Reshaping a nanobody interface against a PepSY domain protein

The target is a PepSY domain-containing protein from Actinomycetota, and the sequence used here may be a single domain of it. The binding site is a set of strands with their neighbouring loops, where aromatic and aliphatic side chains lie among polar and acidic ones.

Target sequence: MFEAVEFIEIQEEGRPNPTPSERVLGTFADEQEAVAVGRAAKDQFHSEGRAEYAWWVVRNQGAQLANWIADSSNNQEFVLDLRTGQLVEVE

Starting nanobody (VHH): QVQLQESGGGLVQAGGSLRLSCAASGSIDSNYLMGWYRQAPGKQRELVAVIHGNDSKAADSVKGRFTISRDNAKNTVYLQMDSLRPEDTAVYYCNAIDFALGNKSYWGQGTQVTVSS

The predicted pose of the binder on its target:
């Protein structure tokens, strides 16, 4: 099972807390469905014009490594392909 | 827990080069996505480049001019900036995202890069 997760950086007294807030967006049998959910959350966050640093991941449930990641700092996405260890740019 | 310290910023003429370093206090292995970000006055923080393992990507605005790299023995990530332009002027930040436990994000303090015309 694949889970899509949203992390939003918490500021405490003007300093970022290394531990973000975490919100599980859903759990899916299909990895690409989980990716679509993570991407939609990123797009919604961006459309709201929020200034917080945030990132979204797709990971195997219980796994220690993410399969996909994007962040809030620009519109580009970079996907980590765990089979190859390569970053892949996504439109 | 990881602590990041940037160095190598400064004043440089347009067309010049500069190399930024990001020293990590802990091991930066395959569980980390390392990156360089920058923020110019009045603008949002933007991605410059990312590296995971030996694979790297750069933002379109700096592609071909900036190169991210790492030296695992020194536990350090670098940003080589060539053909610098005044619009590259910003505070540059190193970032690490830990995929393994808790998916934590760590930032350095930032280093100022100023490119004069």

Numbering runs sequentially along each chain and follows no antibody scheme. All structures and binding effects here come from computation, not experiment.

In the starting model, the binder's Leu33 in CDR1 and Val50 and His52 in CDR2 cover a hydrophobic patch formed by target Ile69, Phe78, Leu80 and Leu87. CDR3 reaches from that patch to target Trp55, Phe7 and Pro18. The framework also takes part, with Tyr37 and Trp107 meeting target Tyr53, and Lys63 forming a salt bridge to target Glu89. Each round modifies the best design so far, the reference, and is judged against it.

Round 1 makes H52Y/F99V, which is superior to the start by the score. In CDR2, His52 lay against target Leu80 and Leu87, and the larger tyrosine meets Leu80 and Gly85. In CDR3, Phe99 spanned target Leu65, Ile69 and Leu80, whereas valine sits against Leu80 and Leu82. The backbone of binder Gly102 also gains a hydrogen bond to target Trp55, so losing the bulky ring may let the loop settle differently. Neither substitution can be credited alone, and both enter the reference.

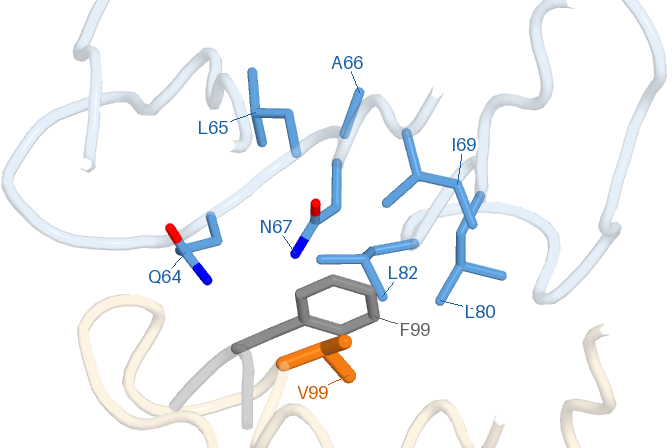
F99V, with the old side chain in gray, the new one in orange, and target residues including Leu65, Ile69, Leu80 and Leu82 in blue. Throughout, dashed lines are the polar contacts of just the one model drawn; the text follows the consensus of the predictions, so the two can differ.

In round 2, D55I/L101Y is expected to reduce affinity greatly. Asp55 in CDR2 rests on target Leu87 and hydrogen-bonds to its backbone, while Leu101 in CDR3 only grazes target Gln64. The variant cannot be placed reliably, so its contacts are unknown. An isoleucine side chain cannot form a hydrogen bond, which is one plausible cost.

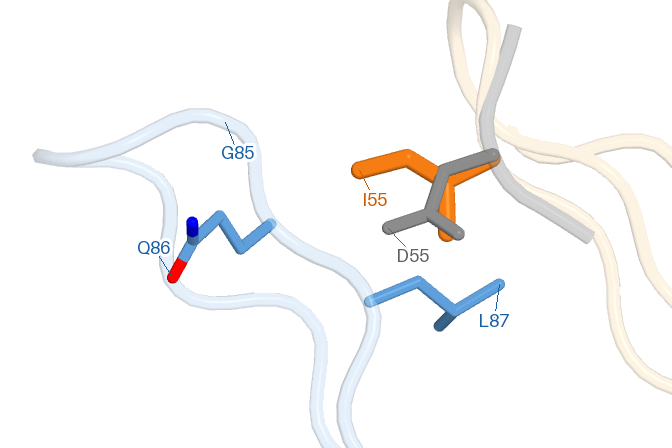
D55I beside target Gly85, Gln86 and Leu87, with the variant overlaid on the reference pose.

Round 3 tries Y52N/S56T, and the result is far inferior by the score. Both positions are in CDR2, where Tyr52 covers target Leu80 and Gly85 and Ser56 just reaches target Leu87. No dependable binding mode emerges. A short polar amide is probably a poor replacement for a ring on this nonpolar surface, though the threonine may contribute too.

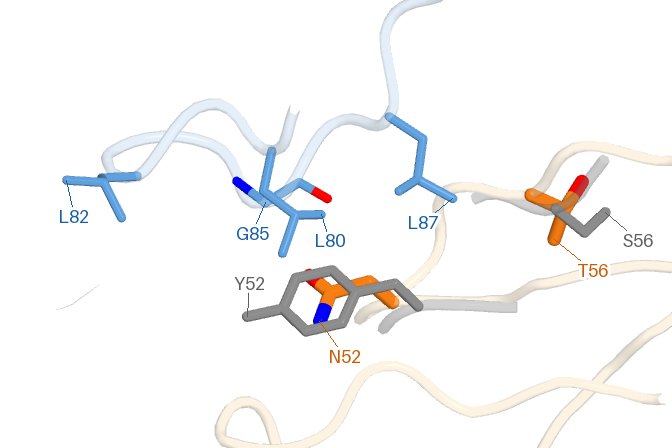
Y52N/S56T with target Leu80, Leu82, Gly85 and Leu87.

With N95I/Y106E in round 4, expected affinity falls sharply. These positions lie at opposite ends of CDR3, with Asn95 brushing target Tyr53 and Tyr106 lying against target Asn17. The pair exchanges an amide for a branched hydrocarbon and a ring for a charge, but the modelled complex is too uncertain to show which matters.

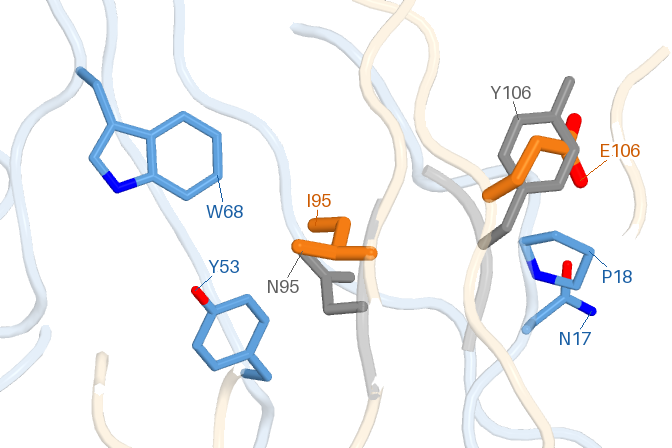
N95I/Y106E with target Asn17, Pro18, Tyr53 and Trp68.

Round 5 introduces L33I/Y52F, which is much inferior by the score. Leu33 in CDR1 lightly touches target Ile69, Leu80 and Leu87, on the patch that binder Tyr52 also uses. Moving a methyl branch and deleting a hydroxyl look conservative, yet together they leave no trustworthy pose. The reference contacts do not explain so large an effect.

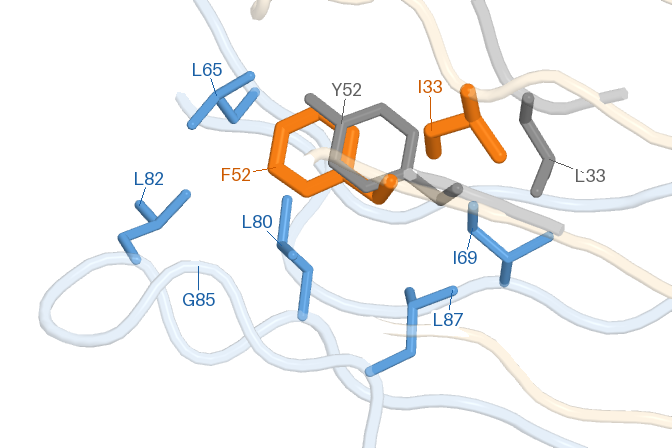
L33I/Y52F among target residues including Ile69, Leu80, Gly85 and Leu87.

Y52M/G102L, in round 6, is expected to reduce affinity severely, and the binder finds no convincing placement. Methionine keeps binder position 52 hydrophobic but offers target Leu80 and Gly85 no flat face. Leucine restricts the CDR3 backbone just where Gly102 bonds to target Trp55. Either change could be responsible.

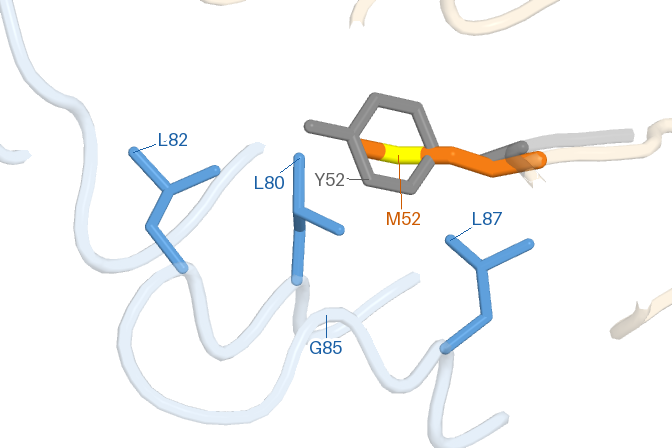
Y52M with target Leu80, Leu82, Gly85 and Leu87.

Round 7 brings Y52R/K104R, far inferior to the reference by the score. Lys104 in CDR3 has only a marginal contact with target Trp55, and arginine preserves its charge. At binder position 52, arginine would bring a new charge to a leucine-rich surface. That makes it the likelier cause, although there is no reliable structure to check this against.

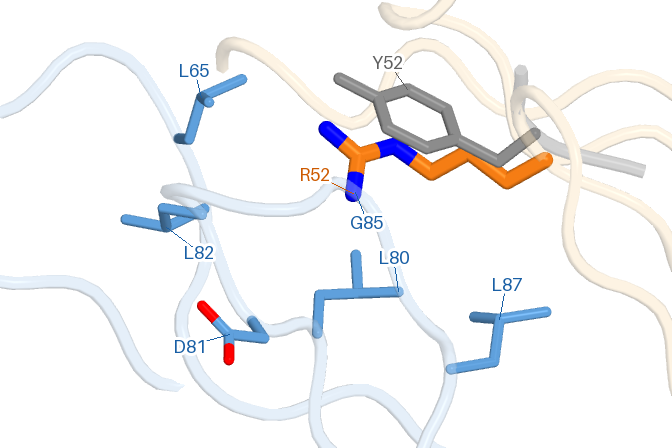
Y52R near target Leu80, Asp81, Leu82, Gly85 and Leu87.

In round 8, D55W/G102Q is expected to reduce affinity. The new CDR2 tryptophan lies on target Gln86 and Leu87 and bonds to the backbone of target Gly85, replacing the aspartate's bond to Leu87. Binder Gln102 skims target Phe7 and lacks the glycine's backbone bond to target Trp55. Framework Gln44 also loses its bond to the backbone of target Arg50. The added packing apparently fails to repay these losses.

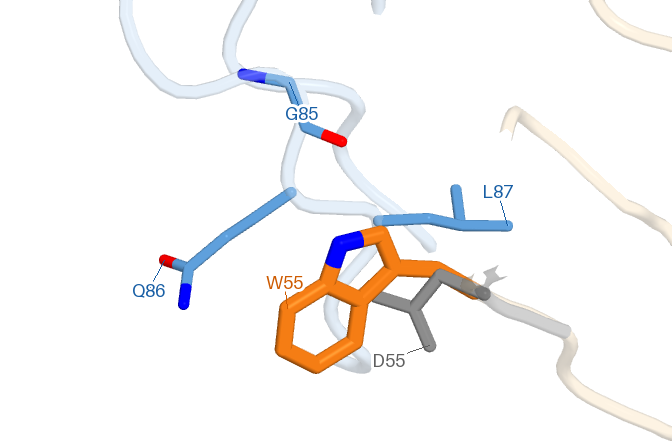
D55W with target Gly85, Gln86 and Leu87.

Round 9 tests A59G/L101N, which is inferior by a wide margin on the score and cannot be positioned with confidence. Ala59 in CDR2 and Leu101 in CDR3 make only glancing contacts, with target Gln76 and Gln64 respectively. These do not account for the result, and a change in loop conformation is only a guess.

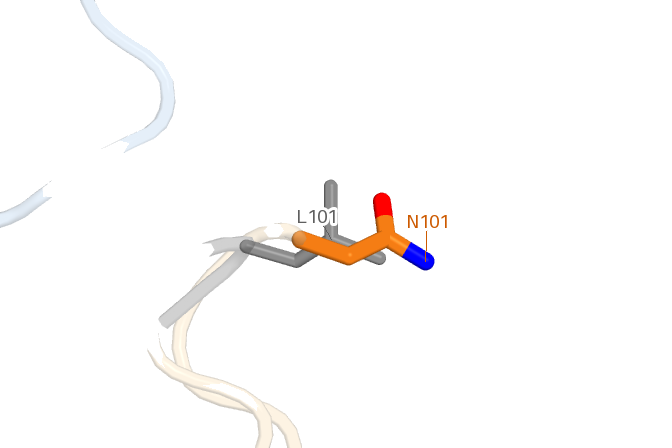
L101N, with no target residue near enough to be drawn.

For round 10 the pair is Y52L/N103S, and a large reduction in affinity is expected. It removes the CDR2 ring from target Leu80 and Gly85 and shortens Asn103 in CDR3, which leans on target Phe7. The new complex is too uncertain to read. As with methionine, hydrophobicity alone may not suffice at binder position 52, though both tests include a second substitution.

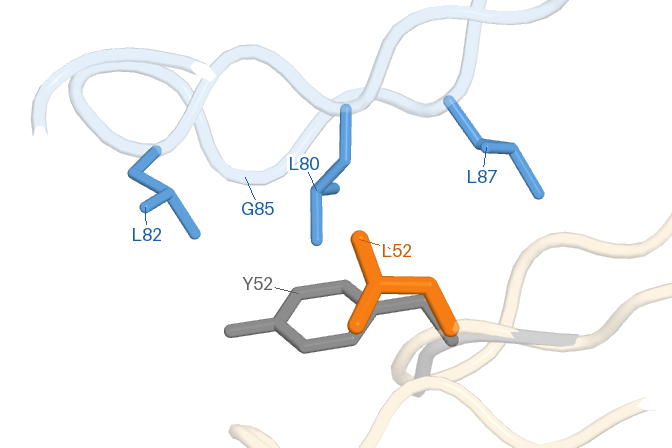
Y52L with target Leu80, Leu82, Gly85 and Leu87, the variant superimposed on the reference pose.

Round 11 makes I97L/V99A in CDR3 and is expected to enhance affinity. Binder Ile97 touched target Tyr53 and Trp55, and leucine keeps the Trp55 contact. Binder Ala99 gives up the valine's packing against target Leu80 and Leu82, but its backbone now bonds to target Asn67. Binder Lys104 gains a bond to the backbone of target Asn17. A smaller side chain at 99 may let the main chain approach the target, although the leucine could share the credit. This design becomes the reference.

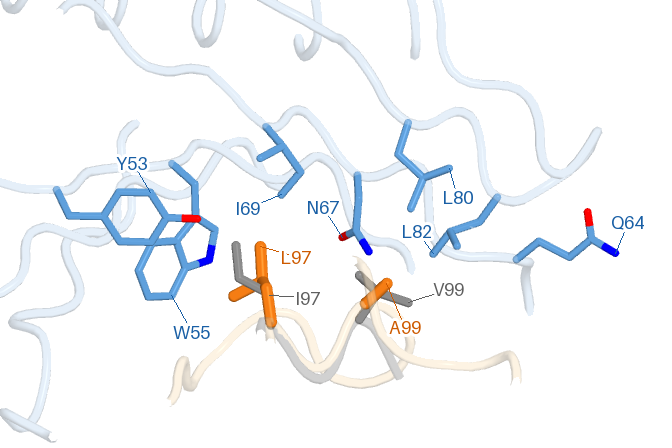
I97L/V99A with target residues including Tyr53, Trp55, Asn67, Leu80 and Leu82.

In round 12, I51L/Y106G is inferior by the score. Position 51 in CDR2 loses its faint contact with target Leu87, and Gly106 in CDR3 scarcely reaches target Asn17, where the tyrosine had packed. The binder shifts, and its Leu47 and Asp60 lose backbone bonds to target Asp71 and Gln76. New bonds from binder Tyr37 to target Asp71 and from the binder's Leu101 backbone to target Arg59 seem not to compensate.

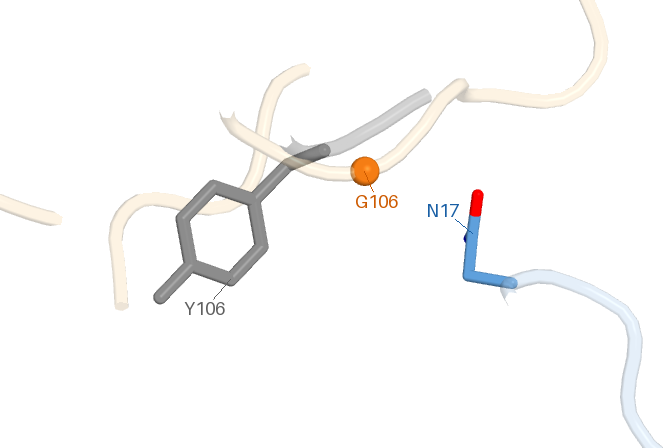
Y106G beside target Asn17.

Round 13, Y52F/S105K, is expected to reduce affinity. Binder Tyr52 by now covers target Leu80, Leu82, Gly85 and Leu87, and phenylalanine keeps all but Leu82. In CDR3, Ser105 hydrogen-bonds to target Glu9. Lysine might seem a natural partner for that acid, but it bonds to target Tyr53 instead. Binder Leu33 also leaves target Ile69, and binder Leu47 loses its backbone bond to target Asp71, so the cost may be spread across the interface.

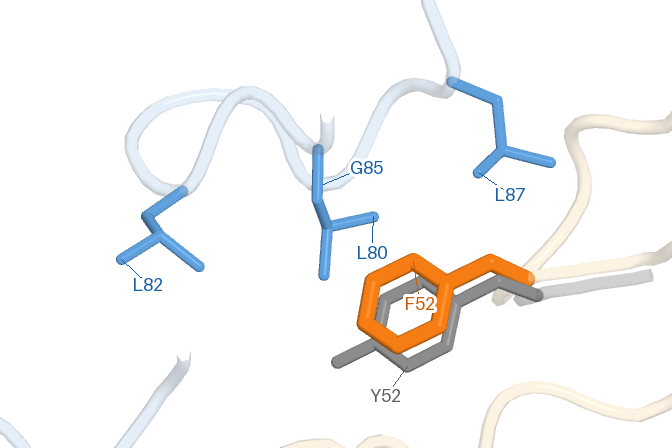
Y52F with target Leu80, Leu82, Gly85 and Leu87.

V50W/N103L follows in round 14 and is far inferior by the score, with no credible pose. Val50 in CDR2 already sits against target Phe78, so an indole may be too large for the space. Leucine removes the polar end of Asn103 in CDR3, beside target Phe7, and its effect cannot be separated out.

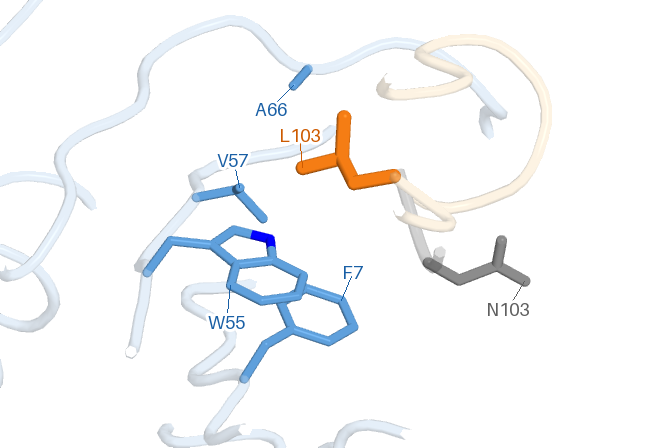
N103L with target Phe7, Trp55, Val57 and Ala66.

Round 15 introduces S56K/G102R, which is expected to reduce affinity greatly. In CDR2, Lys56 grazes target Leu87 much as serine did. In CDR3, Arg102 finds no lasting partner, and the backbone bond to target Trp55 disappears. Despite some new framework contacts, binder Leu33, Leu47 and Asn95 lose interactions with target Ile69, Asp71 and Tyr53 respectively. Although the target is acidic, neither added positive charge finds a salt bridge.

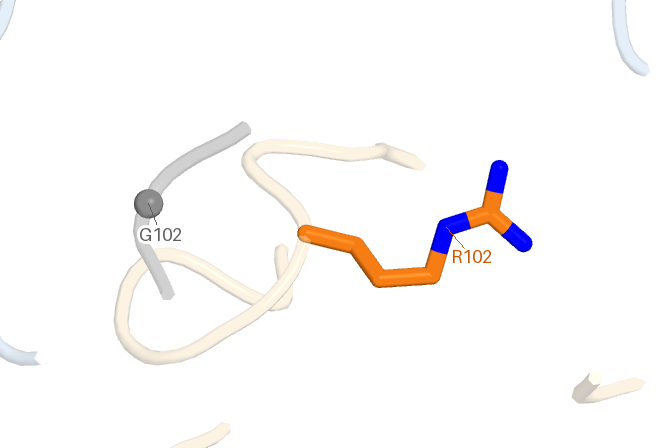
G102R, with the previous binder overlaid on the new pose and no target residue close enough to draw.

In round 16, Y52W/S105K proves inferior by the score. Binder Trp52 covers the same target residues as tyrosine, while Lys105 again bonds to target Tyr53 in place of Glu9. Binder Asn95 loses its hold on that tyrosine, and the backbone bond from binder Leu47 to target Asp71 goes. Lysine is the factor shared with round 13 and a reasonable suspect, but neither round isolates it.

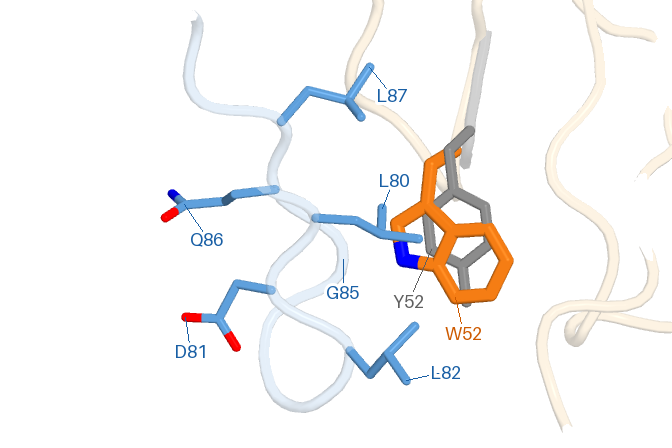
Y52W with target residues including Leu80, Leu82, Gly85 and Leu87.

Round 17 places I51Y/D55N in CDR2, and expected affinity drops steeply. Binder Tyr51 makes no persistent target contact. Asn55, though nearly the shape of aspartate, loses the bond to the backbone of target Leu87, perhaps because an amide is a weaker acceptor than a carboxylate. The salt bridge from binder Lys63 to target Glu89 and the backbone bond from binder Leu47 to target Asp71 are also lost.

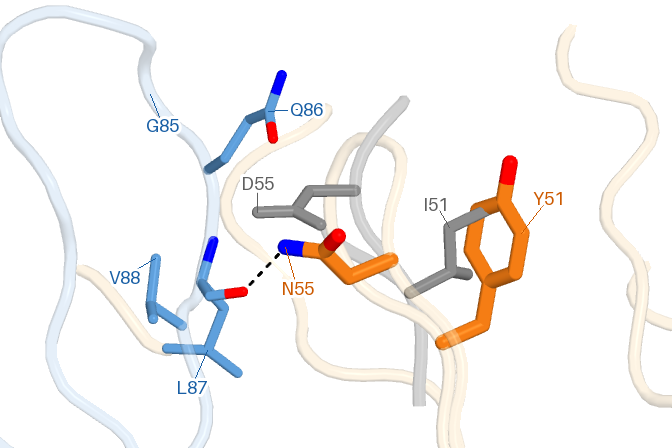
I51Y/D55N with target Gly85, Gln86, Leu87 and Val88.

With S56A/L101E, round 18 is superior by the score, and both substitutions are kept. Ala56 in CDR2 gives up a marginal contact with target Leu87. In CDR3, Leu101 brushed target Leu65, and glutamate brushes Gln64 instead. The backbone of binder Ala100 gains a bond to target Gln64, while binder Gly102 and Ser105 lose their contacts with target Trp55. Neither new side chain does much directly, so the benefit may come from how the loops sit.

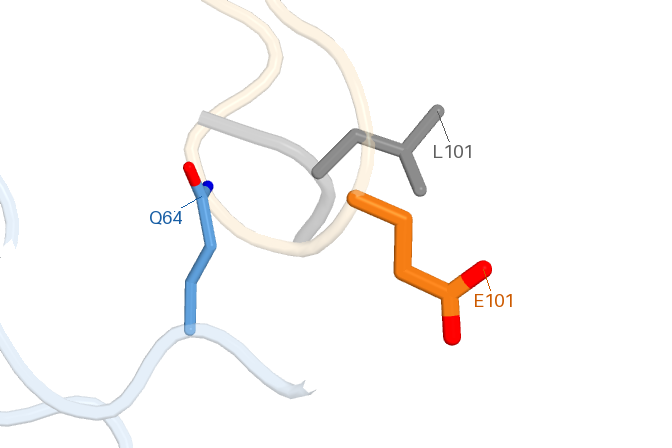
L101E beside target Gln64.

That design is the best of the run. It carries H52Y/S56A/I97L/F99A/L101E and is far superior to the start by the score, with moderate confidence in its predicted interface.

Final sequence: QVQLQESGGGLVQAGGSLRLSCAASGSIDSNYLMGWYRQAPGKQRELVAVIYGNDAKAADSVKGRFTISRDNAKNTVYLQMDSLRPEDTAVYYCNALDAAEGNKSYWGQGTQVTVSS

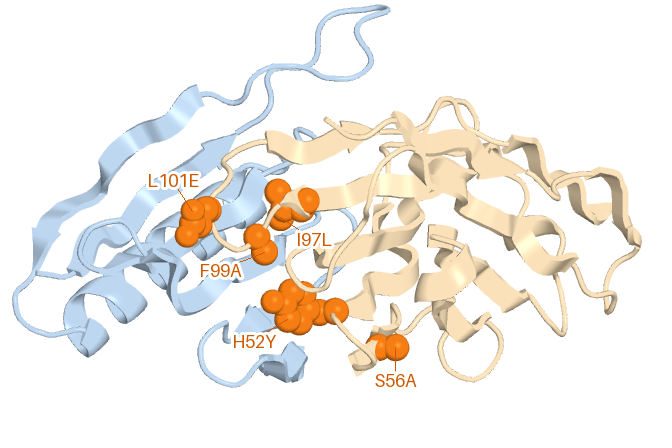
The whole final complex, with the target in pale blue, the binder in pale orange and side chains that differ from the start as orange spheres.

The predictions favor a binder that covers target Ile69, Phe78, Leu80 and Leu87 with modest aliphatic side chains at Leu33, Leu47 and Val50 and an aromatic ring at position 52, preferably tyrosine. Every nonaromatic replacement there belongs to a much inferior design, although always with a second substitution. Next to that patch, they favor binder Asp55 bonding to the backbone of target Leu87.

In CDR3, they favor Leu97 against target Trp55 and a small residue at 99, with the loop backbone bonding to target Gln64 and Asn67. Compact polar residues suit binder positions 95, 103 and 105, facing target Tyr53, Phe7 and Glu9 respectively, and glutamate is accommodated at the peripheral position 101. The framework supplies Tyr37 and Trp107 at target Tyr53, Lys63 at target Glu89, and the Leu47 backbone bond to target Asp71, whose loss recurs among inferior designs.

As far as paired substitutions can show, the predictions argue against bulk at binder positions 50 and 99, lysine at 105, and replacing Asp55, Gly102 or Tyr106. They also favor caution at lightly touching positions such as binder Ile51, where a change may move contacts far from the substitution itself.